# Design review: a minibinder for the mercuric resistance regulator MerR

The starting design is a helical minibinder of 70 residues that lies against its target mainly through helix 3, with support from helices 1 and 4. The target is the mercuric resistance operon regulatory protein (MerR) from Pseudomonadota.

Target sequence: MPGRQMRNLTIGKAAQEAGVGVETIRFYERQGLIEQPAKGAGYRTYPPEVVARIRFIRQAQRIGFSLREAQELLALRANPEADCADVRAQAQHKIAEVDEKISELLRVRAALEAVVASCPGHGGLSGCTILEALDEAPREPSTCRCDEPRKRNTP

Starting design: SSREALRRVFRLLRRFLAQGLSPEQAFAASMRVARRSGDEDLIESVKDYYGFFKEFGFESLLDSMGPADQ

This is the structural model for those sequences.
């Protein structure tokens, strides 16, 4: 049975084959990433090429591409004049985005390290500089070990 | 239409998140609004968005909305 031509699948089987939830397939349909198939005998069936597209979009998302970027990659695959350099450029752009996020996380880590370094590490919680820093709205930065580090927890 | 339902779900989520609700709470509130409206397409859209959110996380959901109706 393996190796026979794949038949159109119900949405549940397509989800299983593509490694996503049924809701995700419907979400992709609403976003216009795949066409919703017409109903046949009271239910929709998904051709193998649509299942492969769903799987591709899922994999792109797991690597860190947005749905828009996944759509751009699919457009490159459909373009007979595209080559690996075009895909490489998209991947390089993604790496730059990841580097920016790493830099942001490093700034958060450094801020936490500074707040921790300013805390004596003992005493009642009412005087805890770490908790005080987390409770306050963003203000001016504090360099005092015991006081008012900036808060940066809300986007 | 599906695009109209997309925009409505995003607006509901943005409204509830701005009120300080967690993503889970924002979806629950959005579902209550959708059910009161009786709009089946909206109800199903909230379900689909929630399923995607559970599978790929809230940041992926926000990125998928893009600036279209932000």
């Amino acid at each position: 049975m393996p190796g026979r031509q794949m038949r159109n699948l119900t949405i549940g089987k397509a989800a299983q084959e593509a490694g996503v939830g049924v809701e995700t397939i419907r979400f992709y349909e609403r976003q216009g990433l795949i066409e919703q198939p017409a109903k046949g005998a009271g239910y929709r069936t998904y051709p193998p090429e649509v299942v492969a597209r769903i799987r591709f979009i899922r994999q792109a998302q797991r690597i860190g591409f947005s749905l828009r970027e996944a759509q751009e990659l699919l457009a490159l695959r459909a373009n007979p004049e595209a080559d690996c350099a075009d895909v490489r450029a998209q991947a390089q752009h993604k790496i730059a985005e990841v580097d920016e996020k790493i830099s942001e996380l490093l700034r958060v880590r450094a801020a936490l390290e500074a707040v921790v370094a300013s805390c004596p590490g003992h005493g009642g919680l009412s005087g805890c500089t770490i908790l005080e820093a987390l409770d306050e709205a963003p203000r001016e930065p504090s360099t005092c070990r015991c006081d008012e580090p900036r808060k940066r927890n809300t986007p | 239409s599906s695009r109209e339902a997309l925009r409505r779900v995003f607006r509901l989520l943005r409204r509830f998140l701005a009120q300080g609700l967690s993503p889970e709470q924002a979806f629950a509130a959005s579902m209550r609004v959708a059910r009161r409206s009786g709009d089946e397409d909206l109800i199903e859209s909230v379900k689909d968005y929630y399923g995607f959110f559970k599978e790929f996380g809230f940041e992926s959901l926000l990125d998928s909305m893009g600036p279209a109706d932000q």

All structures and binding effects described here are computed predictions, not laboratory measurements.

The interface centres on target F27, which is surrounded by binder Y49, F52, L61 and S64. On one side, binder L6, D41, S45 and D48 gather around target R30, and D48 also pairs with target R26. On the other, binder E55 hydrogen-bonds to target T24 and the backbone of G21, while binder F56 rests against target Q61.

Each variant is built on the incumbent, the best design so far, and compared with it.

## S64Y

In silico, S64Y should sharply lower affinity for the target. The original serine, on binder helix 4, sits against target F27 and L67. With tyrosine there, the binder cannot be placed reliably on the target, perhaps because the ring needs more room than the site offers. The starting design remains the incumbent.

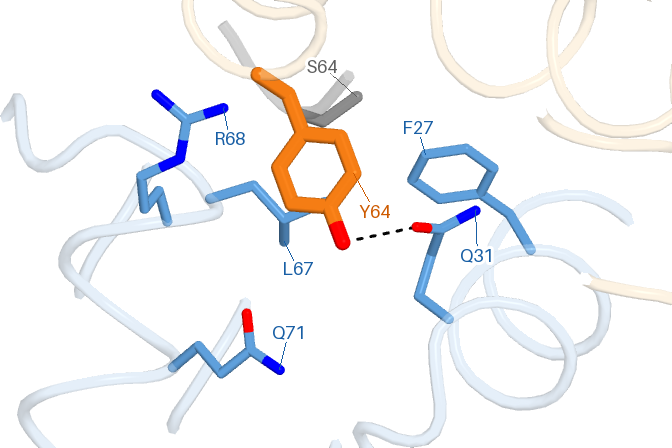
S64Y near target F27, Q31, L67, R68 and Q71, with the old side chain in gray, the new one in orange and target residues in blue. Here and below, any dashes link polar atoms that lie close in one sampled model; the description keeps to bonds found in a majority of the models.

## D41E

The takeaway for D41E is that predicted binding improves. The aspartate on binder helix 3 forms a salt bridge with target R30, whereas the glutamate, with the same charge and one more methylene, only grazes that arginine. These contacts do not explain the gain. D41E is carried forward.

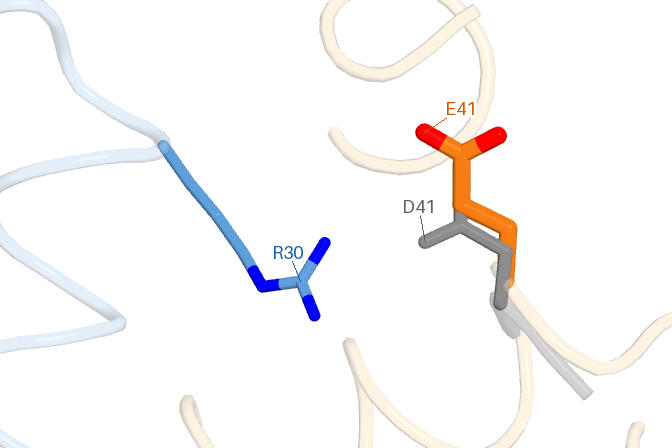
D41E beside target R30.

## E44D and Y49F

Carrying E44D and Y49F, the design is predicted to bind more strongly than the incumbent. Both substitutions lie on binder helix 3. Position 44 stays at the fringe of target R30 with either acid, and position 49 keeps its ring against target F27. Shedding the hydroxyl may suit that nonpolar neighbour, but neither substitution is tested alone, so the credit cannot be assigned. Both are kept.

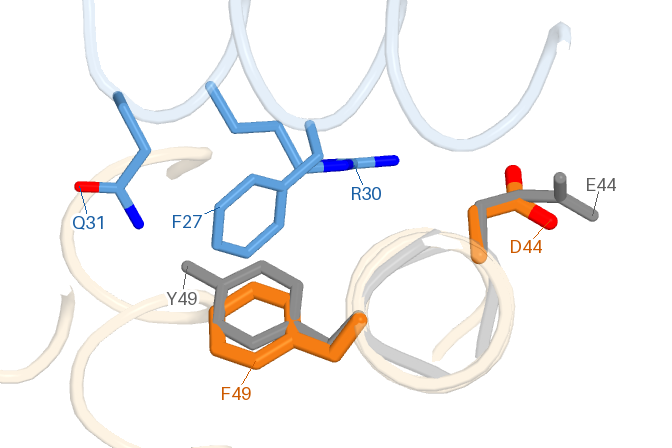
Y49F and E44D with target F27, R30 and Q31.

## D48Q and E55V

In the model, D48Q with E55V should greatly reduce affinity. On the incumbent's helix 3, D48 forms salt bridges with target R26 and R30, while E55 lies against target V20 and hydrogen-bonds to T24 and the G21 backbone. The variant has no dependable docking position. Glutamine lacks the charge for the salt bridges and valine cannot make side-chain hydrogen bonds, so either loss or both could be responsible. The pair is dropped.

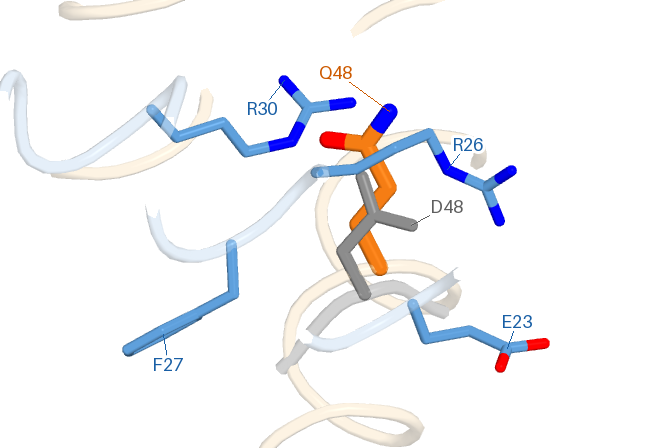
D48Q, laid onto the earlier design's pose, with target E23, R26, F27 and R30.

## F52D

For F52D, the takeaway is a steep decline in predicted binding. Binder F52, on helix 3, nestles against target F27, Q61 and L67, and with aspartate the model finds no convincing complex. A short, charged side chain probably pays to shed its water here without replacing the ring's nonpolar contact. The incumbent keeps F52.

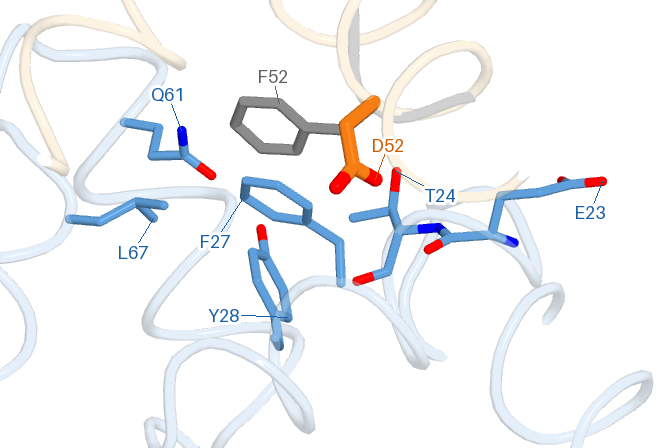
F52D, overlaid on the earlier design's pose, with target residues including F27, Y28, Q61 and L67.

## G51M and F52Y

With G51M and F52Y, the binder is expected to be much weaker than the incumbent. Binder G51 only brushes target E23 and T24, next to where F52 meets target F27, Q61 and L67. The variant's placement is uncertain. Methionine adds bulk where there was no side chain, and tyrosine brings a hydroxyl into a largely nonpolar contact. Either might disturb the seating of helix 3, and neither is kept.

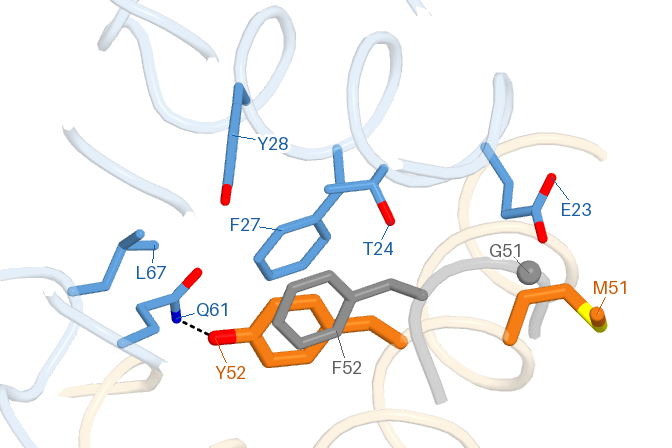
F52Y and G51M facing target E23, T24, F27, Y28, Q61 and L67.

## L6M and F52V

In silico, L6M with F52V should lower affinity substantially. In the incumbent, L6 on helix 1 has only glancing contact with target R30 and Q31, while F52 is well engaged with target F27, Q61 and L67. No trustworthy arrangement emerges for the variant. Valine is hydrophobic but may be too short to stand in for the ring, although a cost from L6M cannot be excluded. The incumbent stands.

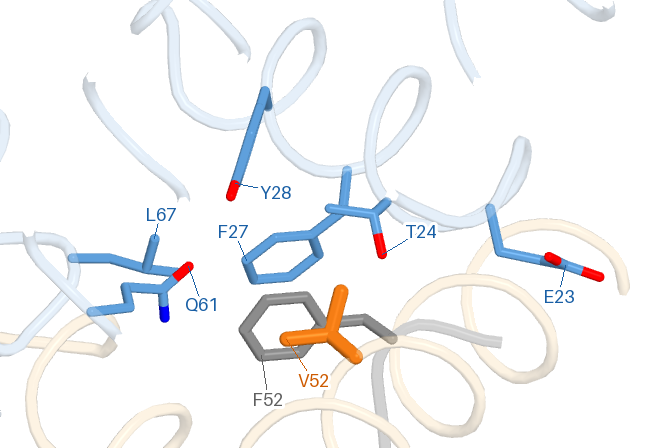
F52V among target residues including F27, Y28, Q61 and L67.

## D63P

The upshot for D63P is that modelled binding deteriorates severely. Binder D63 only skims target S66, yet the proline variant has no well-defined bound position. So slight a contact hardly explains the result. A likelier cause is distortion of helix 4, since proline restricts the backbone and lacks the amide hydrogen used in helical hydrogen bonds. D63 stays.

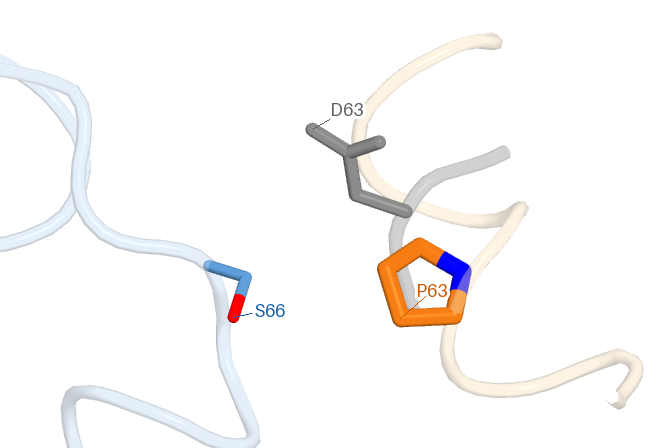
D63P next to target S66.

## K47N and F52M

Carrying K47N and F52M, the design is predicted to bind far more weakly than the incumbent. Binder K47, on helix 3, is just within reach of target E23, and F52 supplies the contact with target F27, Q61 and L67. The model cannot settle on a placement for the variant. Flexible methionine may be a poor replacement for a flat ring, and losing the lysine's charge near E23 could also matter. Neither substitution is adopted.

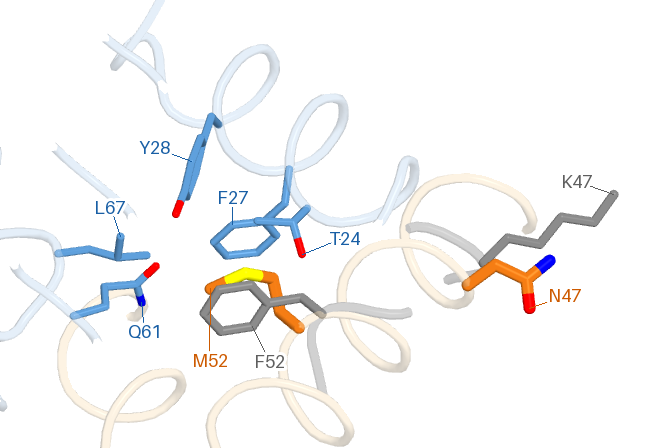
F52M and K47N with target T24, F27, Y28, Q61 and L67.

## S64A

By computation, S64A should leave affinity about the same. Serine and alanine at this helix 4 position both touch target F27, which suggests that the hydroxyl contributes little. The incumbent retains serine.

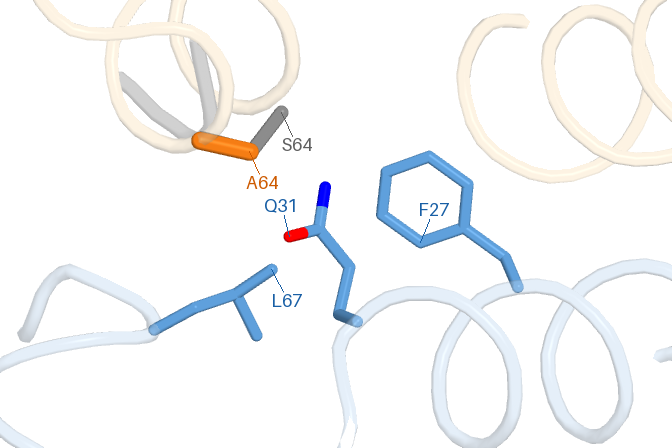
S64A near target F27, Q31 and L67.

## F52S

The takeaway for F52S is a large loss of predicted binding. Without the ring that meets target F27, Q61 and L67, the binder has no reliable seat. Serine is uncharged, so this result suggests that the missing nonpolar surface is damaging even without the charge that F52D introduces. F52 is retained.

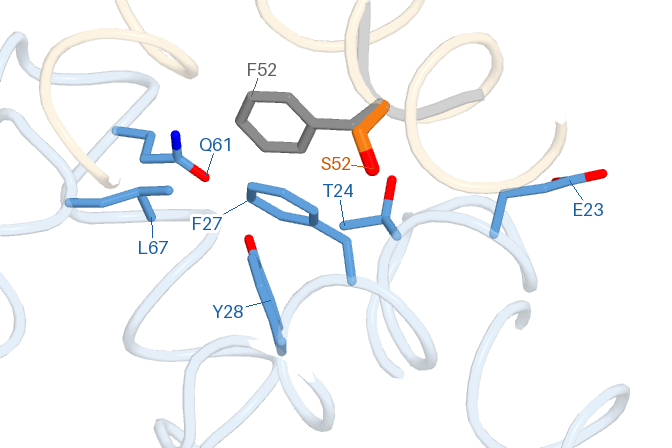
F52S opposite target residues including F27, Y28, Q61 and L67.

## F49T

With F49T, the binder is expected to be far stronger than the incumbent. Threonine on helix 3 still touches target F27, as phenylalanine does, but the surrounding contacts shift. Binder L6 and F10 now reach F27, binder S2 gains a hydrogen bond to target R30, and binder L61 loses contact with F27.

The smaller side chain plausibly lets helix 1 close in on the target's ring. That reading also fits the earlier trimming of tyrosine to phenylalanine. This variant becomes the incumbent.

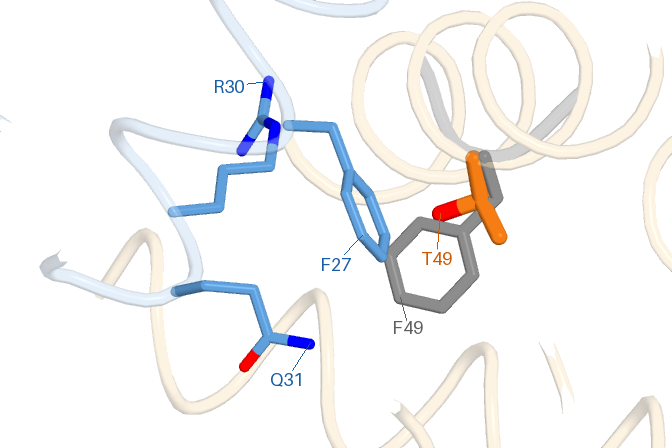
F49T with target F27, R30 and Q31.

## S64I

In silico, S64I should lower affinity for the target. In the new incumbent, S64 touches target F27 and hydrogen-bonds through its backbone to target Q31. Isoleucine contacts F27, Q31 and L67 but loses that bond. Its branched bulk may push helix 4 out of position, and it is not kept.

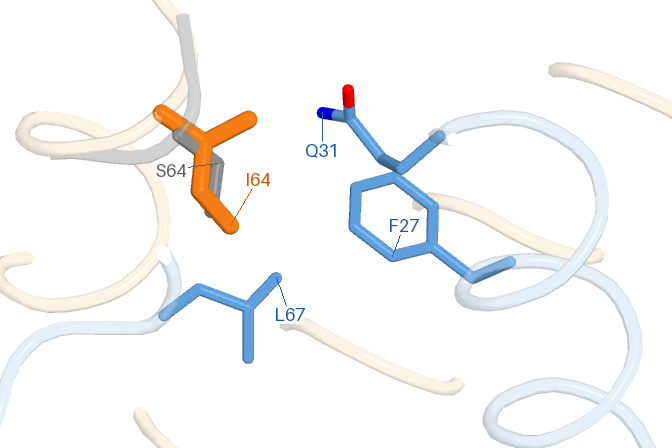
S64I against target F27, Q31 and L67.

## S64A in the T49 background

For S64A on this incumbent, the upshot is that predicted binding holds steady. Alanine preserves the contact with target F27, although the backbone hydrogen bond to target Q31 disappears, as does the contact between binder F52 and target Y28. Neither appears essential, which points to bulk as the likelier problem with isoleucine. Serine stays.

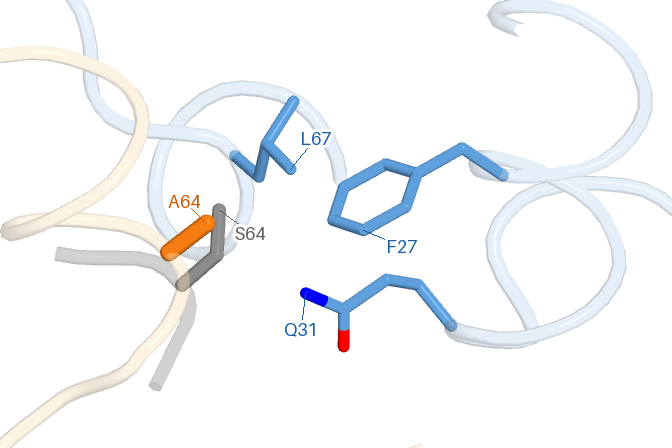
S64A alongside target F27, Q31 and L67.

## S45N and S64Y

Carrying S45N and S64Y, the design is modelled as a much weaker binder than the incumbent. On helix 3, N45 remains against target R30 but loses the serine's hydrogen bond. Binder Y64 spreads across target F27, Q31, L67 and R68, with a hydrogen bond to Q31 and a backbone hydrogen bond to R68. Meanwhile, binder L6 loses target F27 and R30, and binder F10 loses F27.

Tyrosine seems to gain its local contacts at the expense of helix 1. This agrees with the outcome of S64Y alone, though S45N may contribute. Both are dropped.

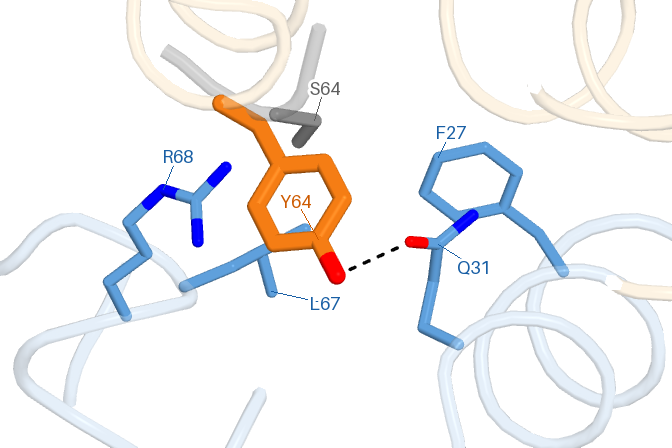
S64Y with target F27, Q31, L67 and R68.

## S45A

In the model, S45A should not appreciably alter affinity. Alanine stays against target R30 while giving up the serine's hydrogen bond. That bond therefore looks dispensable, and its loss is unlikely to explain the previous variant. The incumbent is unchanged.

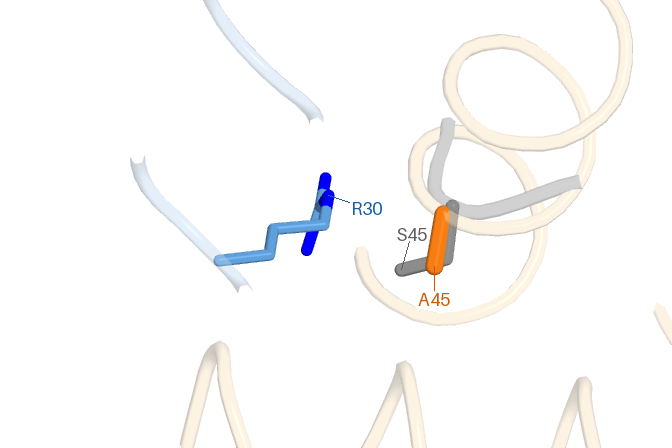
S45A beside target R30.

## L6H

The takeaway for L6H is that predicted binding stays about level. Leucine on binder helix 1 lies against target F27, R30 and Q31. Histidine keeps the contacts with F27 and R30 and hydrogen-bonds to Q31, while binder S45 loses its bond to R30. The position apparently tolerates a polar ring, but without a gain, leucine is retained.

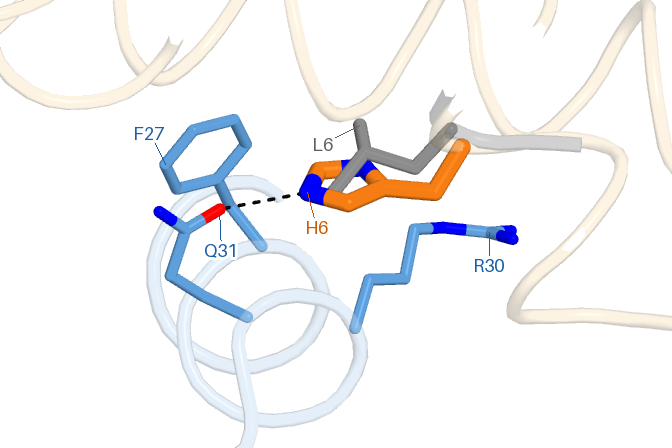
L6H near target F27, R30 and Q31.

## The design with D41E, E44D and Y49T

The best design overall is the F49T variant. It differs from the start by D41E, E44D and Y49T, and is predicted to bind far more strongly, with a confidently modelled interface.

Final design: SSREALRRVFRLLRRFLAQGLSPEQAFAASMRVARRSGDEELIDSVKDTYGFFKEFGFESLLDSMGPADQ

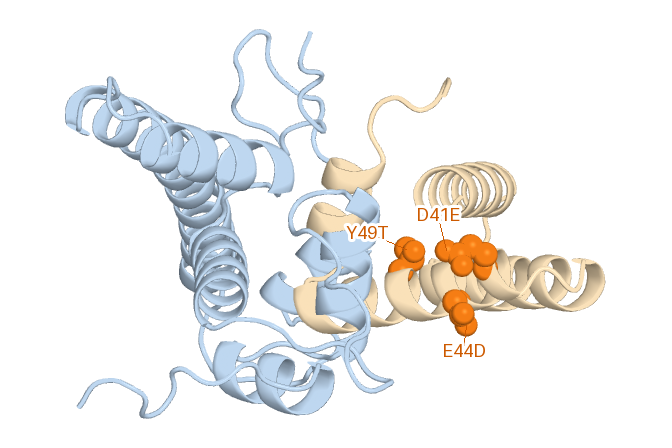
The whole final complex, with the target in pale blue, the binder in pale orange and the side chains changed by D41E, E44D and Y49T as orange spheres.

## What MerR wants from a binder

The predictions favor a close, largely nonpolar enclosure of target F27. Binder position 52 is best left as phenylalanine, which in the final design meets target F27, Y28, Q61 and L67. Every variant that replaces it fares far worse, although only aspartate and serine are tested alone. At binder position 49, threonine is preferred over an aromatic ring, apparently because it lets binder L6 and F10 join in. Position 64 suits a small residue, either serine or alanine.

Around this centre, the favored design presents acids to the target's arginines. Binder E41 and D48 both form salt bridges with target R30 in the final complex, and D48 also lies along target R26. Binder E55 hydrogen-bonds to target T24 and the G21 backbone, while binder F56 covers target R58 and Q61. D48 and E55 are worth preserving, though their contributions are not separated. There is more freedom at binder position 45, which accepts alanine, and position 6, which accepts histidine.

The predictions argue against replacing binder F52, removing the acids at 48 and 55 together, placing proline at 63, or adding bulk at 64, even when that bulk makes new contacts.